# Side-chain replacements in a minibinder against a SinR family protein

The target is a SinR family protein from Pseudomonadota, possibly a single domain of it.

Target sequence: MSNFVLSYDLNGPRPSHKEMDTFLQALVANRGRILETVWWVDYPGTAAQLRDRVKTILGPEDLLLVIEAKSAAWTNLLVNEAAFKAAFLKAA

The binder is a helical minibinder of 92 residues.

Starting sequence: SLTYLFDAAKEFFDEDEQKAAKKFLRKYFGKLFDELLKAKSLKEFAAVIDKFFAAAAGLDPKSKEDRELARRATLFLATIAVKALEEAARQQ

The two are predicted to dock like this:
């Protein structure tokens, strides 16, 4: 399991942001929205593998970035801090 | 049977879109779709949908039409998977 940050810009009719939320909830058990279009994801693969799964629902105008993260620091995130903090304590 | 979970798709998909998604899934992922219909637990049901996500990430549709149908079918399954996971959580 590795920690990833996902960021995306949705520029087409679908998926909507709500549909993206639904997809990410279905895709991974441990995840959280940390900003409006930025997610933390605990995923058992590479950044390329995670990108490829998310890419399956993206339209041709949509943008996606996936970064594997070793550590993180934050203030006032949307995510449940306990789960997010636990993920990065393991990485530290 | 767990086919009642397909009703969750009504949030994002009208009847024609649902029929198109199911037709696509039967055509391109028929064995996995049969597994989904035969699933006997919410956990098994969600696990089959994860297999769809993995298979969809490996698919390289050559036409815009097939790419769009694959995207919609993946979103259709994501909606249903979230409902299954929510139901499983309530039963614990």
């Amino acid at each position: 399991m590795s920690n990833f940050v996902l960021s995306y810009d949705l520029n087409g009719p679908r998926p909507s942001h709500k549909e993206m939320d639904t997809f990410l909830q279905a895709l991974v058990a441990n995840r959280g929205r940390i900003l409006e279009t930025v997610w933390w994801v605990d995923y058992p693969g590479t950044a390329a593998q995670l990108r490829d799964r998310v890419k399956t629902i993206l339209g041709p105008e949509d943008l996606l970035l996936v970064i594997e993260a070793k550590s993180a620091a934050w203030t006032n995130l949307l995510v449940n801090e306990a789960a997010f903090k636990a993920a990065f304590l393991k990485a530290a | 049977s767990l086919t009642y979970l397909f009703d969750a798709a009504k949030e994002f998909f009208d009847e024609d879109e649902q029929k198109a998604a199911k037709k696509f899934l039967r055509k391109y992922f028929g064995k996995l779709f049969d597994e989904l219909l035969k699933a006997k637990s919410l956990k098994e049901f969600a696990a089959v949908i994860d297999k769809f996500f993995a298979a969809a990430a490996g698919l390289d549709p050559k036409s815009k039409e097939d790419r769009e149908l694959a995207r919609r079918a993946t979103l259709f399954l994501a909606t249903i998977a979230v409902k299954a996971l929510e139901e499983a959580a309530r039963q614990q």

The site is mostly helical. One stretch of the target supplies K18, E19, T22, F23, Q25, A26 and L27, another supplies D52, R53, K55, T56 and I57, and loops add R14 and L58.

Each trial alters the incumbent, the best design so far. All structures and effects on binding are computed estimates, and none has been measured.

## Trial 1: F13L

The predicted change in binding for F13L is a large increase, and the variant becomes the incumbent. In this binder loop, phenylalanine and leucine both only graze target R14. Elsewhere, binder R71 loses its hydrogen bond to the R14 backbone. These contacts do not explain the gain, though leucine may suit the loop's own packing better.

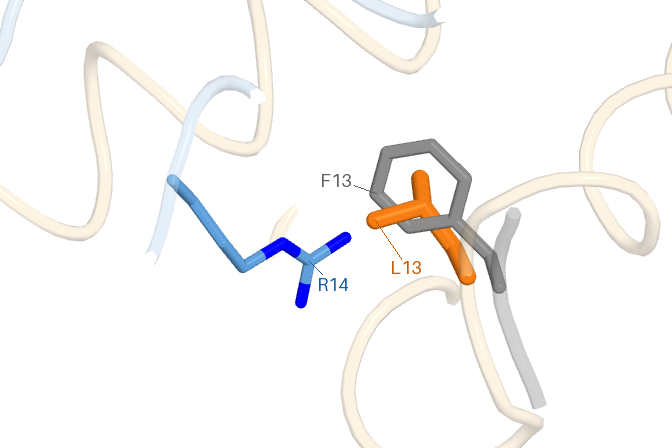
F13L beside target R14, with the old side chain in gray, the new one in orange and the target in blue. Only one of the repeated predictions is pictured each time, with dashes for its possible hydrogen bonds; the text follows the consensus of the predictions, so the two can differ.

## Trial 2: F12I

With F12I present, the binder's hold on the target is predicted to loosen, so F12 stays. From helix 1, F12 lies against target K18, E19 and T22 and makes a backbone hydrogen bond to R14. Isoleucine keeps only the E19 and T22 contacts, probably because a short, branched side chain cannot span the surface that a flat ring covers.

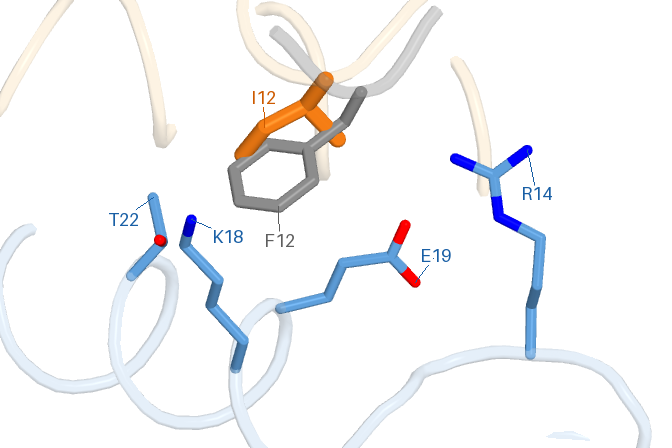
F12I with target R14, K18, E19 and T22.

## Trial 3: R71K

What R71K does to predicted binding is weaken it, and the incumbent stands. At this helix 5 position, both side chains are positive and both rest against target I57, L58 and G59. The contacts leave the loss unexplained, but keeping the charge is evidently not enough.

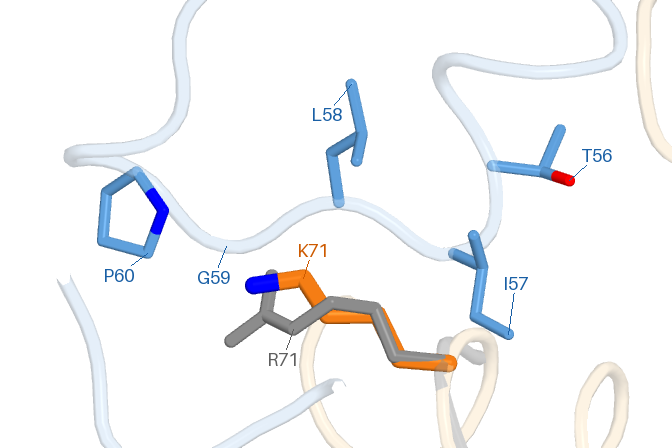
R71K beside the target segment from T56 to P60.

## Trial 4: V82S

For V82S, computed binding is about unchanged, and the incumbent keeps valine. V82, in helix 5, sits against target T22, Q25 and A26, which the smaller serine hardly reaches. That packing therefore seems to contribute little.

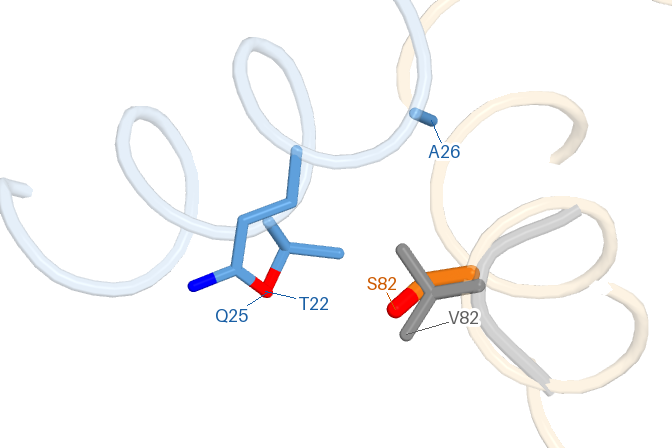
V82S with target T22, Q25 and A26.

## Trial 5: L75F

With L75F in place, the binder's hold is expected to loosen sharply, so leucine is retained. L75, in helix 5, fits against target E19 and I57, whereas the variant has no reliably modelled binding position. Phenylalanine is also hydrophobic, so the likely problem is the bulk and rigidity of its ring.

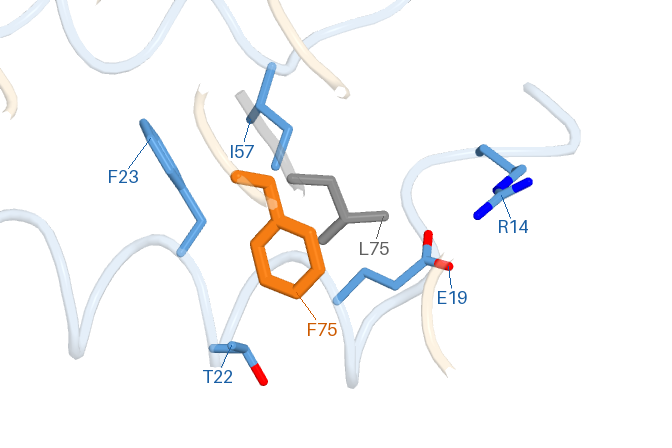
L75F overlaid on the incumbent's pose, with target R14, E19, T22, F23 and I57.

## Trial 6: V82L

What V82L does to modelled binding is weaken it greatly, and it is dropped. Valine meets target T22, Q25 and A26, but with leucine the binder cannot be placed with confidence. Since serine is tolerated, this position appears to limit size more than it demands hydrophobicity.

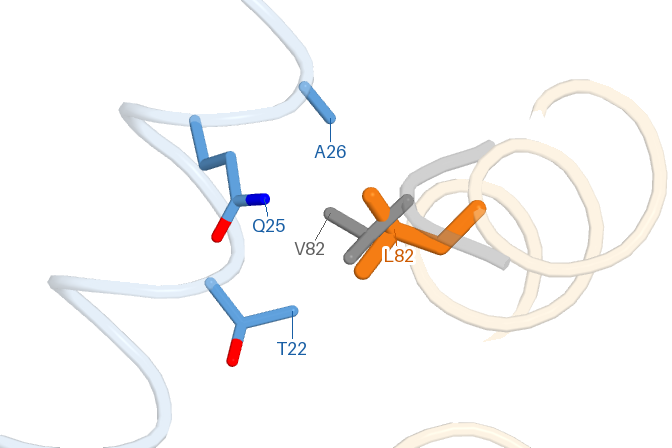
V82L overlaid on the incumbent's pose, with target T22, Q25 and A26.

## Trial 7: A47G and K51G

The predicted change for A47G with K51G is a large decrease in binding, and the pair is set aside. Neither original residue in helix 4 touches the target consistently, yet the variant yields no dependable complex. Glycine makes the backbone flexible, so two glycines a turn apart may destabilize the helix that presents binder F53 and A57.

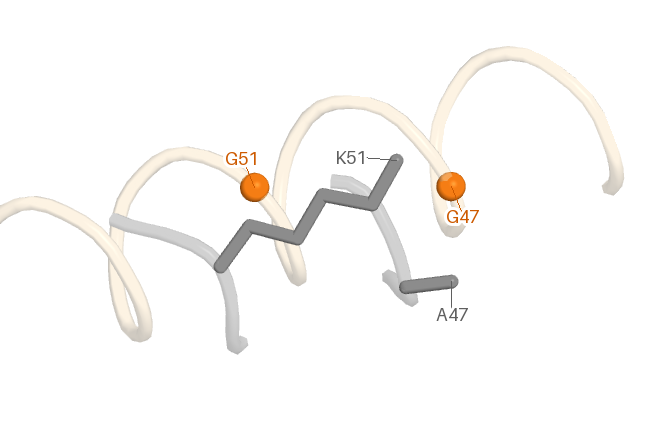
A47G and K51G, with no target residue near enough to draw.

## Trial 8: A47G

Provided A47G is the only replacement, the predicted hold stays about the same, and the incumbent remains. Neither alanine nor glycine makes a lasting target contact here. The preceding loss thus points to K51G or to the two glycines together, since K51G is not tested alone.

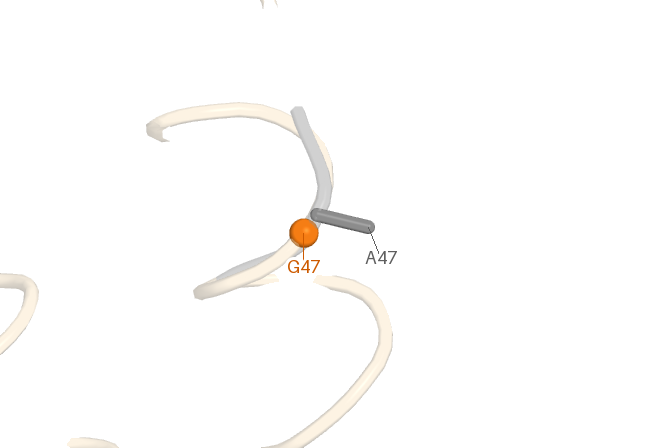
A47G, with no target residue near enough to draw.

## Trial 9: E11Q and F12K

What E11Q and F12K do to computed binding is weaken it greatly, so neither is kept. In helix 1, E11 only brushes target K18, while F12 engages R14, K18, E19 and T22. The variant's placement is uncertain. Removing an acid and trading a ring for a positive charge near target R14 and K18 could cause repulsion and cost packing, but the two replacements cannot be judged separately.

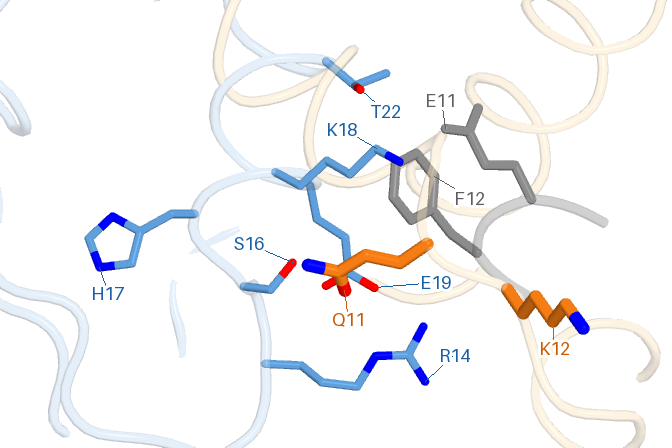
E11Q and F12K overlaid on the incumbent's pose, with target residues including R14, K18, E19 and T22.

## Trial 10: F53M and A78F

For F53M with A78F, predicted binding shows a large decrease, and the incumbent stands. Binder F53, in helix 4, covers target F23, A26 and L27, and A78, in helix 5, also meets F23. No trustworthy complex emerges for the variant. Methionine may cover this hydrophobic patch less well, or the new ring at 78 may crowd it, or both.

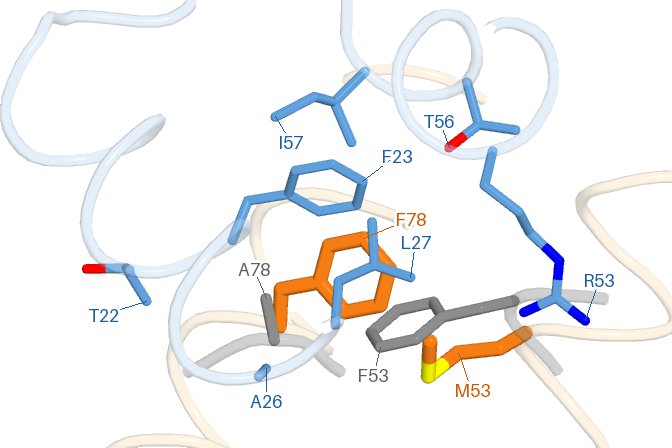
F53M and A78F with target residues including F23, A26, L27 and I57.

## Trial 11: R71E

Once R71E is present, the binder's hold is predicted to loosen greatly, and the replacement is discarded. Arginine lies along target I57, L58 and G59, while glutamate leaves the binder without a convincing position. A carboxylate may sit poorly beside the backbone carbonyls and nonpolar side chains of this segment.

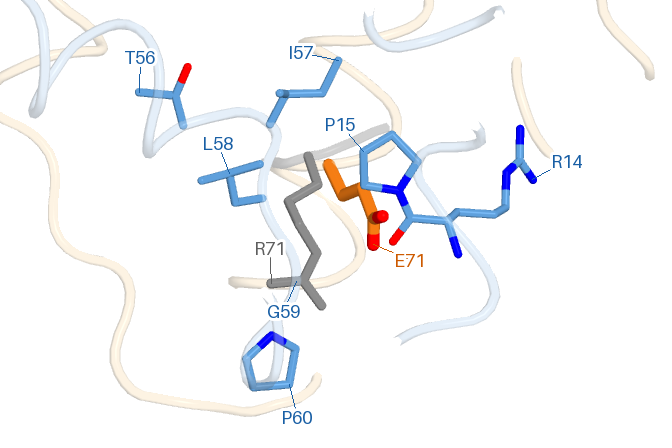
R71E overlaid on the incumbent's pose, with target R14, P15 and T56 to P60.

## Trial 12: R71S

What R71S does to predicted binding is strengthen it, and the variant becomes the incumbent. Serine gives up arginine's contacts with target L58 and G59, stays against I57 and adds a hydrogen bond to the I57 backbone. Taken with the lysine and glutamate results, this suggests that a short, neutral hydrogen-bonding group fits better than a long charged one.

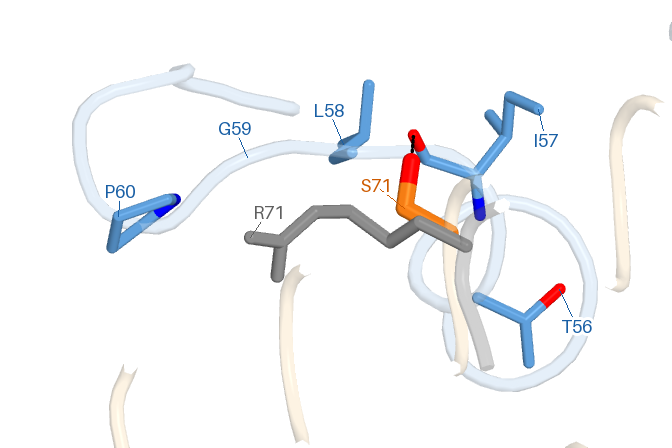
R71S beside the target segment from T56 to P60.

## Trial 13: R72Y and E86G

The computed change for R72Y with E86G is a large decrease in binding, so neither is adopted. In helix 5, R72 leans on target R14 despite their shared charge, and E86 skims target Q25. The variant cannot be positioned reliably. Tyrosine may fit poorly beside R14, or glycine may weaken the helix, and this trial cannot tell which.

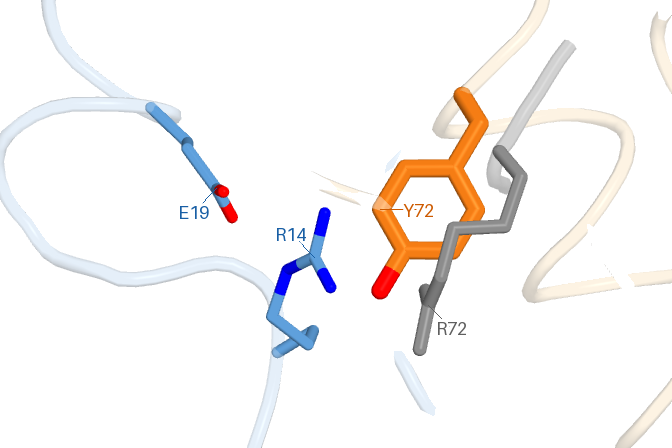
R72Y overlaid on the incumbent's pose, with target R14 and E19.

## Trial 14: A56L and A81K

Provided A56L and A81K are both present, the binder's hold is expected to tighten, and both enter the incumbent. The original alanines scarcely reach target T56 and A26, respectively. L56, in helix 4, now presses against T56, while K81, in helix 5, lies against A26 and hydrogen-bonds to its backbone. Both longer side chains plausibly close gaps, though neither can take the credit alone.

Elsewhere, binder T74 gains a hydrogen bond to target T56, binder R67 comes near the similarly charged target K55, and binder D50 loses its salt bridge with target R53.

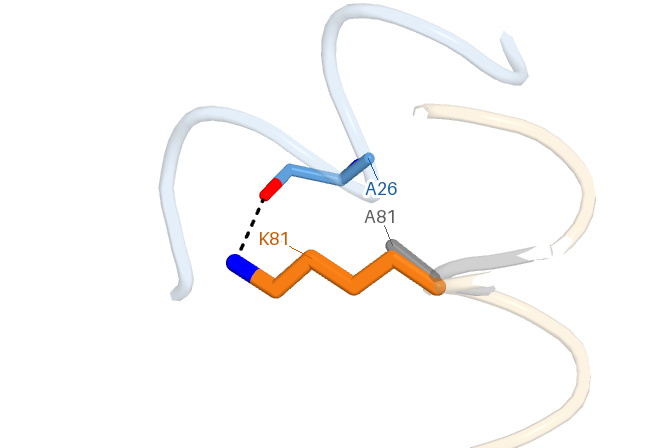
A81K with target A26.

## Trial 15: R67Q

What R67Q does to modelled binding is leave it about as it is, so R67 stays. This helix 5 arginine touches the positive target K55. Glutamine instead hydrogen-bonds to the backbone of target L58 and G59 and rests on P60. Binder K64 also meets P60, and binder E11 forms a salt bridge with target K18. These apparently favorable contacts bring no clear advantage, perhaps because exposed polar groups are about as well satisfied by water.

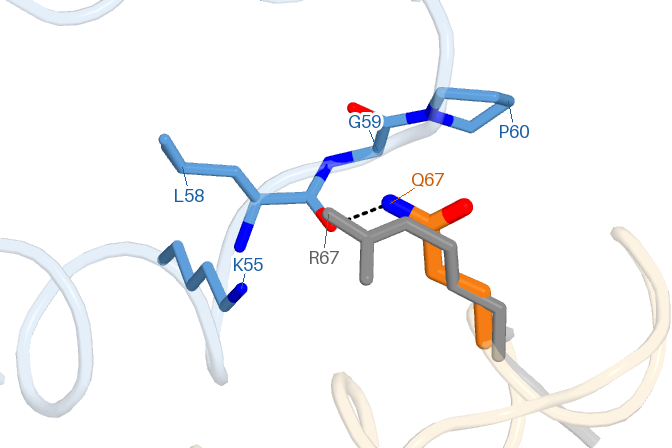
R67Q with target K55, L58, G59 and P60.

## Trial 16: A57T and T79Y

For A57T with T79Y, the prediction is a large decrease in binding, and the incumbent is unchanged. In helix 4, A57 sits against target D52 and R53, whereas threonine keeps D52 and hydrogen-bonds to R53. In helix 5, tyrosine turns a glancing contact with target T22 into a closer one.

However, binder F53 loses target F23 and L27, and binder T74 loses its hydrogen bond to target T56. One or both larger side chains may be levering the binder off the hydrophobic patch.

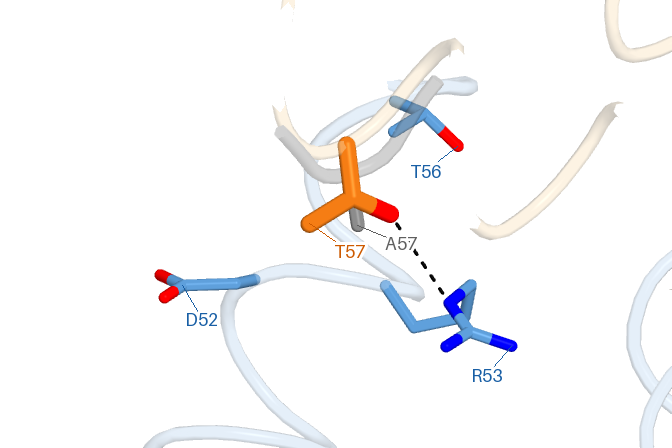
A57T with target D52, R53 and T56.

## Trial 17: F12H

With F12H present, the predicted hold remains about level, and phenylalanine is retained. Histidine preserves the backbone hydrogen bond to target R14 and the packing against K18, E19 and T22, and adds a hydrogen bond to T22. Binder R67 also loses its like-charge approach to target K55. Set against isoleucine, this suggests that a flat ring matters more here than hydrophobicity.

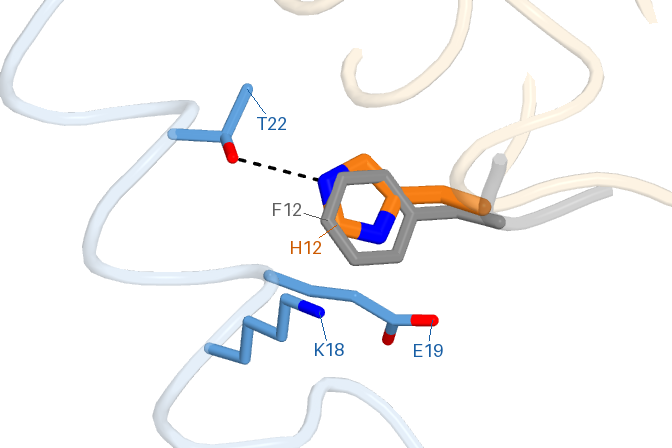
F12H with target K18, E19 and T22.

## Trial 18: L75K

What L75K does to computed binding is weaken it greatly, so L75 stays. Leucine contacts target E19 and I57, whereas lysine lies against F23 and I57, probably placing a charge in nonpolar surroundings. Binder F12, F53 and L56 lose their packing against target K18, F23 and T56, respectively. A new salt bridge from binder E11 to target K18 does not compensate.

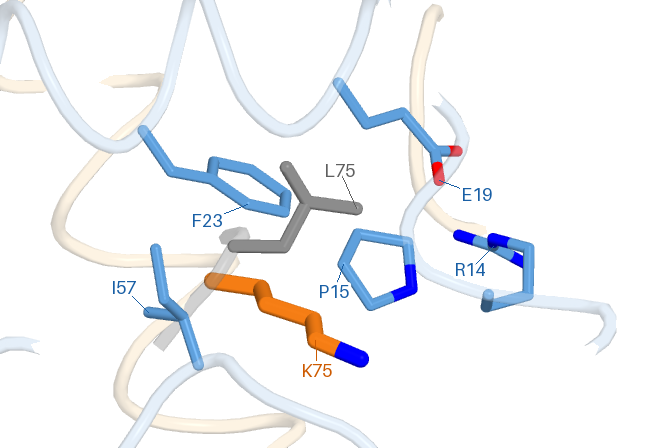
L75K with target R14, P15, E19, F23 and I57.

## Trial 19: K81F

The predicted change for K81F is a large decrease in binding, and lysine is kept. K81 touches target A26 and hydrogen-bonds to its backbone, while the variant has no well-defined binding position. Phenylalanine's side chain cannot donate that bond. Because earlier incumbents manage with alanine here, the ring's bulk probably matters too.

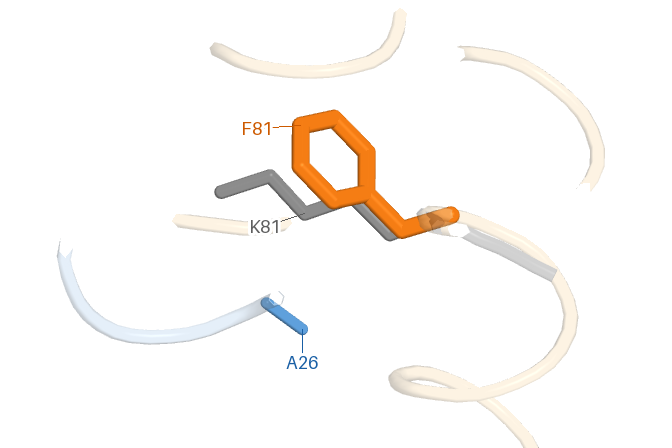
K81F overlaid on the incumbent's pose, with target A26.

## The resulting design

The best design overall is the incumbent from trial 14, carrying F13L, A56L, R71S and A81K. Its predicted binding is far better than that of the starting design, and its interface is modelled with confidence.

Final sequence: SLTYLFDAAKEFLDEDEQKAAKKFLRKYFGKLFDELLKAKSLKEFAAVIDKFFAALAGLDPKSKEDRELASRATLFLATIKVKALEEAARQQ

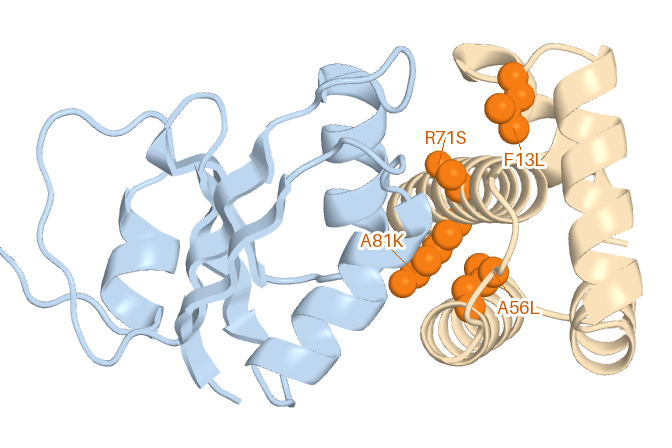
The whole final complex, with the target in pale blue, the binder in pale orange and side chains that differ from the start as orange spheres.

## What this target wants from a binder

The predictions favor a closely fitted hydrophobic center, with binder F53 over target F23, A26 and L27, a small A78 against F23, and L75 against E19 and I57. Position 75 accepts neither phenylalanine nor lysine, while the evidence for 53 and 78 comes from a paired replacement.

Around that center, they favor hydrogen bonds to the target backbone: a short serine at 71 for I57, threonine at 74 for T56, and lysine at 81 for A26. T74 is never varied, and the gain with K81 is seen only alongside L56, which covers target T56.

Toward target R14 and K18, they favor a flat ring at binder position 12, either phenylalanine or histidine, and leucine over phenylalanine at 13. Binder E17, also never varied, supplies a salt bridge to R14. Position 82 does best with something small, such as valine or serine.

The predictions argue against long charged residues at 71, especially glutamate, as well as isoleucine at 12, phenylalanine at 81 and leucine at 82. They also disfavor two glycines in helix 4 and the pairs E11Q with F12K, R72Y with E86G, and A57T with T79Y. In these models, an added hydrogen bond or salt bridge does not make up for disturbed packing around target F23.